# Nanobody design against a YbaB/EbfC family protein

A lone phenylalanine is the only aromatic residue at this site, a surface otherwise rich in valine, serine and glutamate. The target is a YbaB/EbfC family nucleoid-associated protein from Chloroflexota, possibly one domain of it, and the binder is a nanobody. Structures and binding effects are all computed, with no experimental test.

Target: MSRQKNKPNKLSKGAGGIKGKFKQIQQLKQMQEEMKKTRSALAKEVVTVVSSEGGVTIEITGDQRVENILISKEFFASVDAKSLEDVLVKSVNEAIEQSQSLAASRLEKLTSGLGLGLS

Starting nanobody: QVQLQESGGGLVMTGGSLRLSCAVSGRTLNEAAYAWFRQAPGKEREFVSGMRLADDRTYSADSVKDRFTISRDKTKNTVYLQMNSLKPEDTAVYYCAASRVMIRTPGGIILGNLYWGQGTQVTVSS

Backbone model:
Amino acid sequence: MSRQKNKPNKLSKGAGGIKGKFKQIQQLKQMQEEMKKTRSALAKEVVTVVSSEGGVTIEITGDQRVENILISKEFFASVDAKSLEDVLVKSVNEAIEQSQSLAASRLEKLTSGLGLGLS
Amino acid sequence: QVQLQESGGGLVMTGGSLRLSCAVSGRTLNEAAYAWFRQAPGKEREFVSGMRLADDRTYSADSVKDRFTISRDKTKNTVYLQMNSLKPEDTAVYYCAASRVMIRTPGGIILGNLYWGQGTQVTVSS
Repeated sequence: MSRQKNKPNKLSKGAGGIKGKFKQIQQLKQMQEEMKKTRSALAKEVVTVVSSEGGVTIEITGDQRVENILISKEFFASVDAKSLEDVLVKSVNEAIEQSQSLAASRLEKLTSGLGLGLS
Repeated sequence: QVQLQESGGGLVMTGGSLRLSCAVSGRTLNEAAYAWFRQAPGKEREFVSGMRLADDRTYSADSVKDRFTISRDKTKNTVYLQMNSLKPEDTAVYYCAASRVMIRTPGGIILGNLYWGQGTQVTVSS
């Protein structure tokens, strides 16, 4: 029942024949369609991240497009340009990381049963 | 750190109403959303209702959206869940939650890096 560890996983029948290559091509095409759907869905998802200092809010899509940066009037009045720039760098990078984590989570869910091995 | 303390749970008859409160303390300027979740015995914790703090836009699960309303009082730093027309299937522990990260999807919202309160029991009897 479990003695076939050293054999290749037979994802296709006919081990490299025409039938086996056709099934692999179908699986790759199906994978590409699901990845395209995942990417399209991520583009419609918006991650909202508030800076750890407060006062700055970043809205970024799941495919890493920043849609909005909101700076509260109170925070703006309390900082100079250099301090604001520093907070923005940190906040945008955190937003990118959160968007990347969302995308990675969706890809991991998609590939969990297929053994895709993305790293 | 944000700290959350729920209150207002209890026993109520079918068709009745309750208002849950969540006292919010600590660093509150850092939150993107407050939300309510619930967990019935033997089930996974599920989203009930949430509020995006930038514009107070609200989101609710389909099962409760015509009966439950999330709101807040900024002067008291308190988040509320008004629950009307309660049903036995609403019986659960209700948790207040906060997050600096909110994800808006076509199907609703997802909150990342949640801070949870202790929970308050709501029991709806027939």

Numbering runs sequentially along each chain and follows no antibody scheme. All substitutions are in the binder, and each step is compared with the working design, the best so far.

Step 1. N30H, in CDR1, scores about level with the starting design, which is retained. The model cannot place the nanobody reliably with either the amide or the larger imidazole, so there are no contacts to interpret.

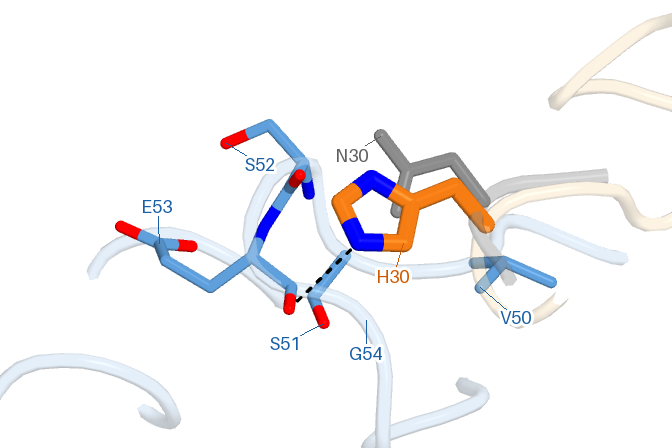
N30H near target V50, S51, S52, E53 and G54, with the old side chain gray, the new one orange and target residues blue. In every panel, a dashed line is a polar contact in that particular model; the text counts only contacts that most of the models share.

Step 2. R100L/R104I, in CDR3, is inferior by the score and is dropped. Placement stays uncertain. Losing two positive charges may be unhelpful against an acidic surface, but no contacts support that inference here.

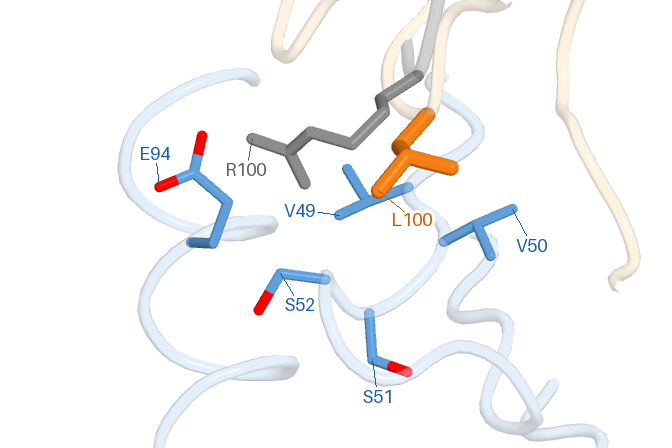
R100L beside target V49, V50, S51, S52 and E94.

Step 3. A32Y/V101L scores below the working design. It adds bulk to CDR1 and CDR3 without producing a dependable binding mode, so the loss has no structural explanation. The starting sequence stays.

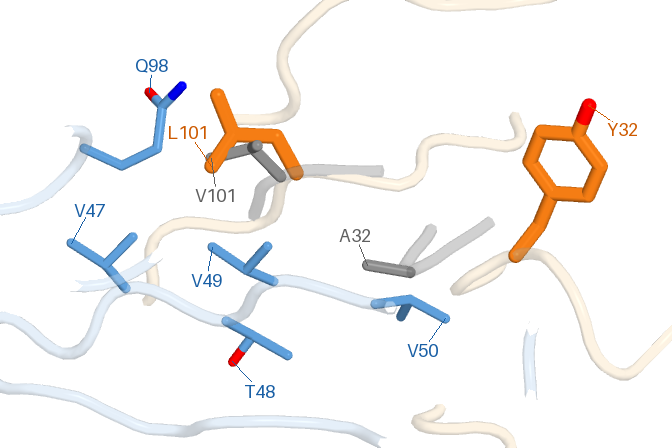
V101L and A32Y with target V47, T48, V49, V50 and Q98.

Step 4. With L29D/I110W, predicted binding is stronger, and this becomes the working design. The nanobody can now be placed: D29, in CDR1, grazes target V50 and the E53–G55 loop, while W110, in CDR3, brushes target R106. Aspartate may suit that exposed, polar loop better than leucine, but the contacts are faint and the two substitutions cannot be separated.

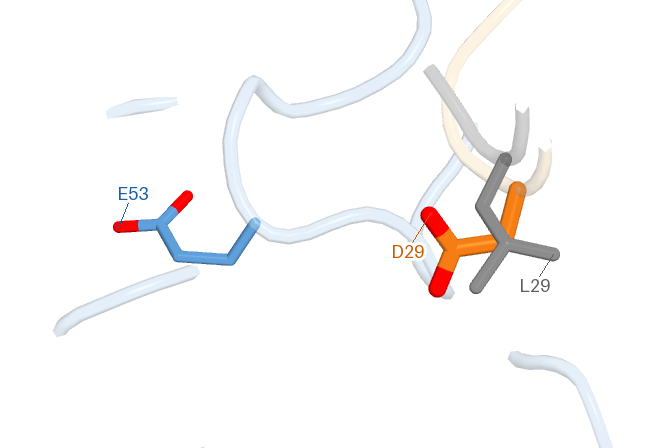
L29D next to target E53.

Step 5. D29I is inferior by the score, so aspartate stays. The light contacts with the target loop give way to uncertain placement again. Because W110 is still present, this suggests that position 29 matters in itself and is poorly served by an aliphatic side chain.

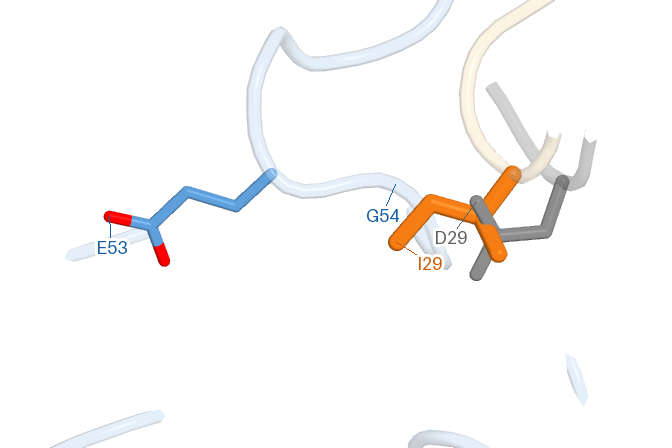
D29I next to target E53 and G54.

Step 6. R52Y, in CDR2, scores far above the working design and is adopted. The arginine had no consistent partner, whereas Y52 rests against target T48 and hydrogen-bonds to target E59. Binder R104 also gains a salt bridge to E59. Tyrosine probably fits because its rigid ring covers the strand surface while presenting a hydroxyl to the carboxylate.

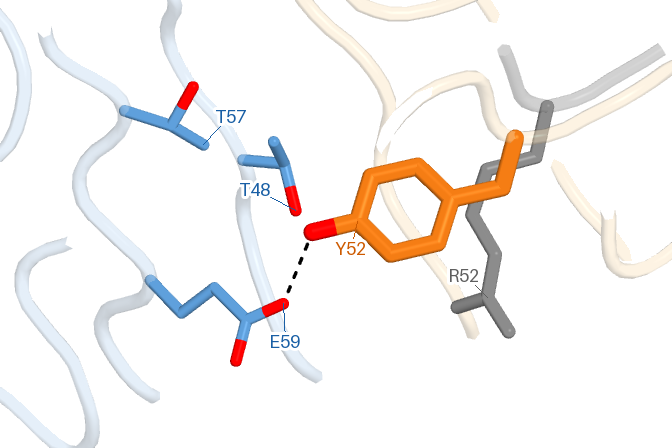
R52Y with target T48, T57 and E59.

Step 7. Predicted binding is stronger with N30T/M102V, and both are carried forward. Position 30 trades a hydrogen bond to the backbone of target S52 for packing against target G54. In CDR3, V102 keeps the backbone hydrogen bond that methionine made with target T48, and its branched side chain may favor a strand conformation.

Binder D29 now settles against target G55, forming a backbone hydrogen bond there and another hydrogen bond to target S72. Binder I103 and R104 lose their packing on target V47 and V46, respectively. Better seating of CDR1 plausibly outweighs those losses, though neither substitution can be credited alone.

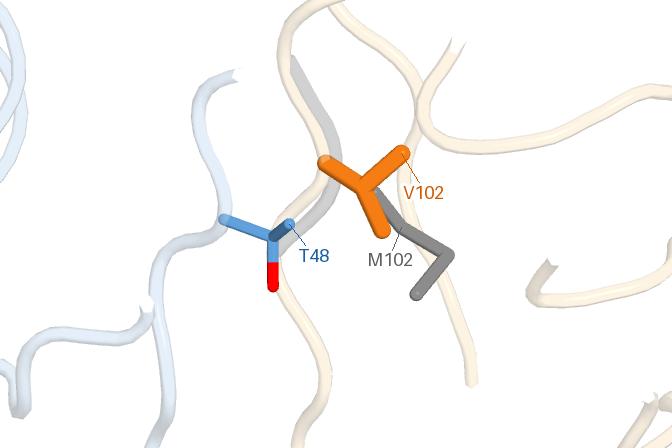
M102V beside target T48.

Step 8. Y52H/T105I is far inferior by the score and is set aside. H52 still packs and hydrogen-bonds at target T48 but loses the bond to E59, perhaps because it is shorter. In CDR3, I105 lies against target E45 as threonine did. Binder I103 and P106 gain packing on target V47 and E45, while D29 loses its hold on G55 and S72. The lost polar contacts are a likely cause, but either substitution could contribute.

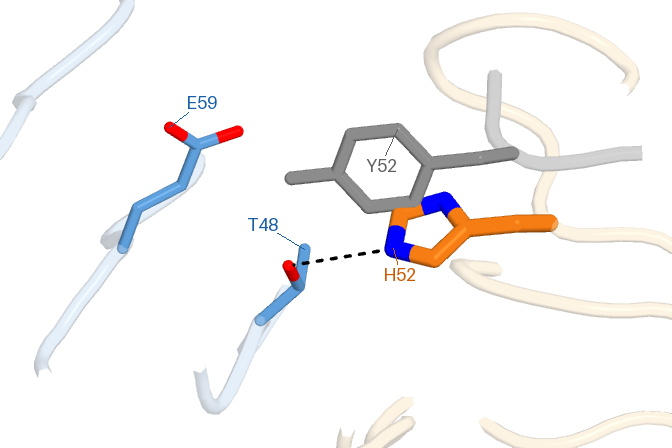
Y52H with target T48 and E59.

Step 9. A32S/P106L scores far below the working design, which stands. Binder A32 packed against target T48, whereas serine only skims T48 and V50. Binder position 106, in CDR3, is at the edge of target K44 with either residue. D29 also loses its packing on G55 and its contacts with S72. A polar side chain may spoil the close fit at 32, or losing proline may loosen CDR3.

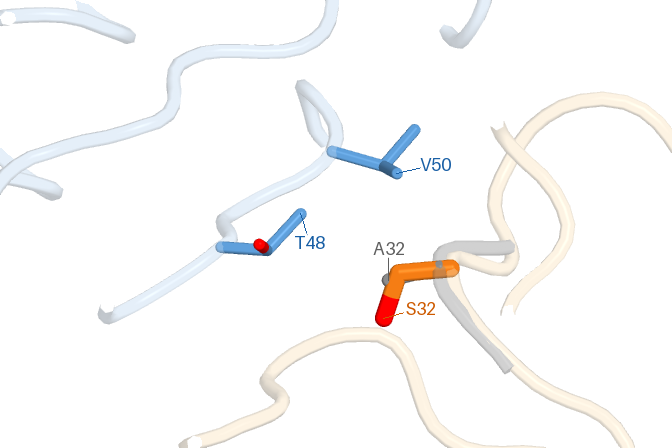
A32S with target T48 and V50.

Step 10. Y52F gives weaker predicted binding, and tyrosine is kept. The ring still packs on target T48, but the hydrogen bonds to T48 and E59 disappear. Binder D29 loses its grip on G55 and S72, while I103 regains target V47. This substitution isolates the hydroxyl, which appears to help position CDR1 as well as bonding locally.

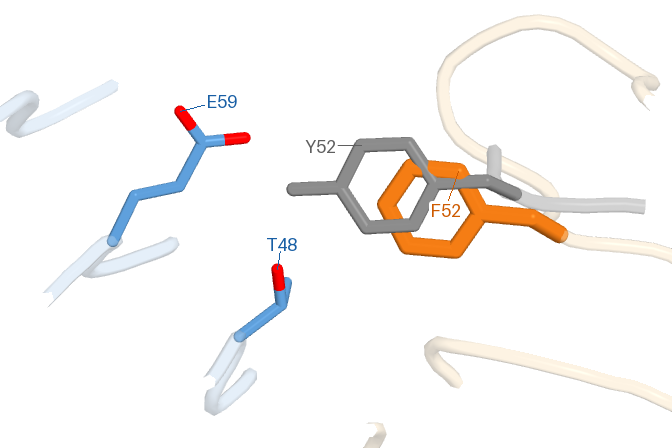
Y52F with target T48 and E59.

Step 11. A54G, in CDR2, leaves the score essentially unchanged, and alanine remains. It was only marginally in contact with target E59 and L70, and glycine has no lasting contact, so the methyl group seems to contribute little.

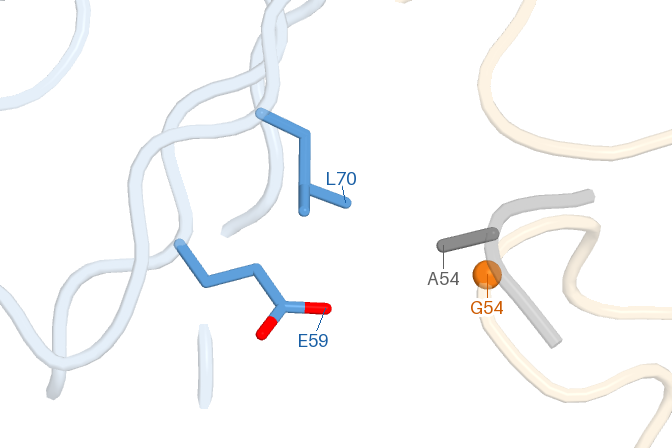
A54G near target E59 and L70.

Step 12. T105Y/P106L is inferior by the score and is not kept. Y105 packs on target E45 as threonine did, so the ring finds no new partner. L106 loses proline's slight contact with target K44, and binder D29 stops packing on G55 and S72. Both variants containing P106L fare poorly, which is consistent with a role for proline in shaping the loop but does not isolate it.

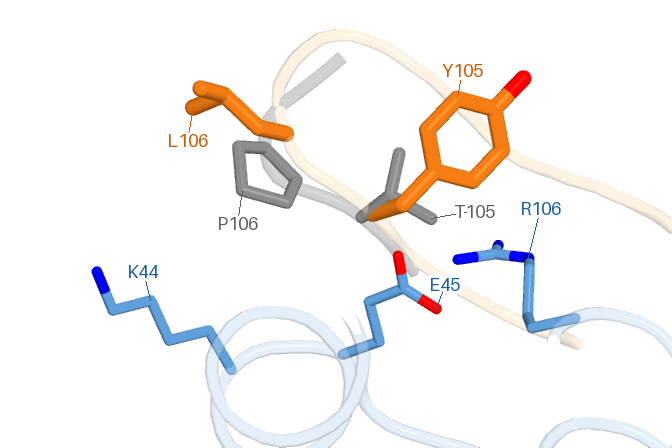
T105Y and P106L with target K44, E45 and R106.

Step 13. Predicted binding is weaker with D29N/I103V, so neither is adopted. Asparagine removes a negative charge close to target E74 and keeps the backbone bond to G55, but it loses the S72 hydrogen bond and the packing on both residues. The smaller V103 still meets target L102, and binder R27 gains packing on target E53. Aspartate's contacts may be worth more than the repulsion costs, although trimming I103 could also explain the decline.

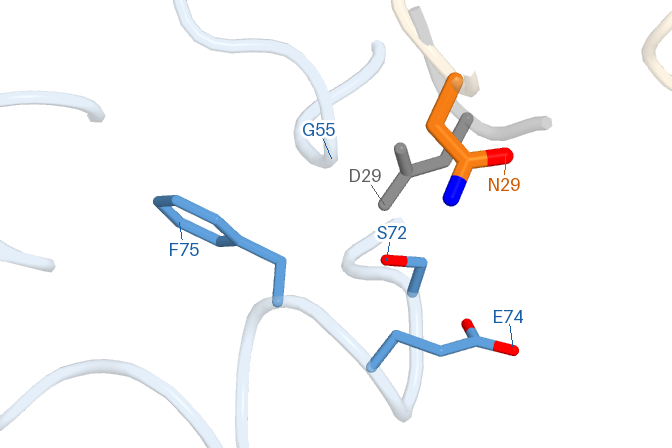
D29N with target G55, S72, E74 and F75.

Step 14. D29S/Y52L scores far below the working design and is discarded. S29 only grazes target V50 and the E53–G55 loop, without aspartate's hydrogen bonds, and L52 holds neither T48 nor E59. Binder A32 comes off T48 and R104 loses its E59 salt bridge, while I103 picks up V47. Weakening CDR1 and CDR2 together probably accounts for the size of the loss.

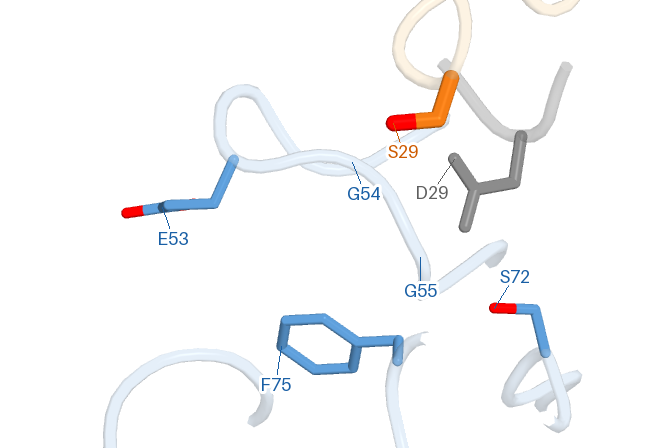
D29S with target E53, G54, G55, S72 and F75.

Step 15. Y52I/R100H is far inferior by the score and is also dropped. I52 makes no sustained contact. H100 keeps the backbone pairing with target V50, but loses arginine's additional bond to that backbone and its packing on target S52. The salt bridge to target E94 becomes a hydrogen bond. The nanobody shifts, with I103 and R104 packing on target V47 and V46, and D29 losing S72 and its packing on G55. Both substitutions remove contacts, so their shares of the loss are unresolved.

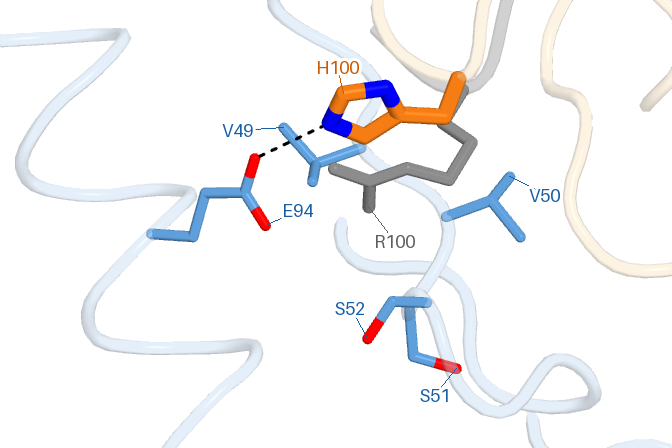
R100H with target V49, V50, S51, S52 and E94.

The best design overall comes from step 7 and carries L29D/N30T/R52Y/M102V/I110W. It scores far above the start, and its interface is modeled with confidence.

Final nanobody: QVQLQESGGGLVMTGGSLRLSCAVSGRTDTEAAYAWFRQAPGKEREFVSGMYLADDRTYSADSVKDRFTISRDKTKNTVYLQMNSLKPEDTAVYYCAASRVVIRTPGGIWLGNLYWGQGTQVTVSS

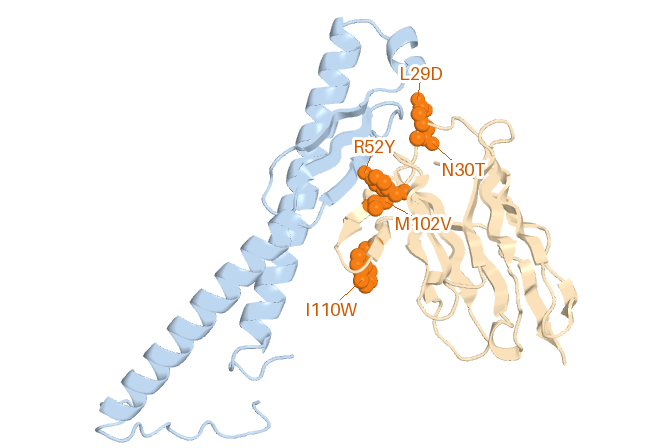
The whole final complex, with the target pale blue, the binder pale orange and side chains that differ from the start as orange spheres.

The predictions favor a CDR3 that runs along the target's V46–V50 strand, with backbone hydrogen bonds from binder R100, V102 and R104 to target V50, T48 and V46. The two arginines also supply long, positive side chains for target E94 and E59. Binder V101 packs on target V49 and Q98, and I103 on target L102, so moderately sized hydrophobic residues suit both positions.

The clearest side-chain preference is tyrosine at binder 52, with a ring for target T48 and a hydroxyl for T48 and E59. In CDR1, the models favor aspartate at 29 against target G55 and S72, despite the nearby E74. Threonine at 30 and a small, nonpolar residue at 32 complete that fit, though their support comes from paired substitutions.

The predictions argue against aliphatic residues at 29 and against losing the hydroxyl at 52. More tentatively, they discourage replacing the two arginines or binder P106, or enlarging T105. Extra packing on target V47 is a poor guide, since it repeatedly appears in lower-scoring designs where D29 has lost its hold on the target loop.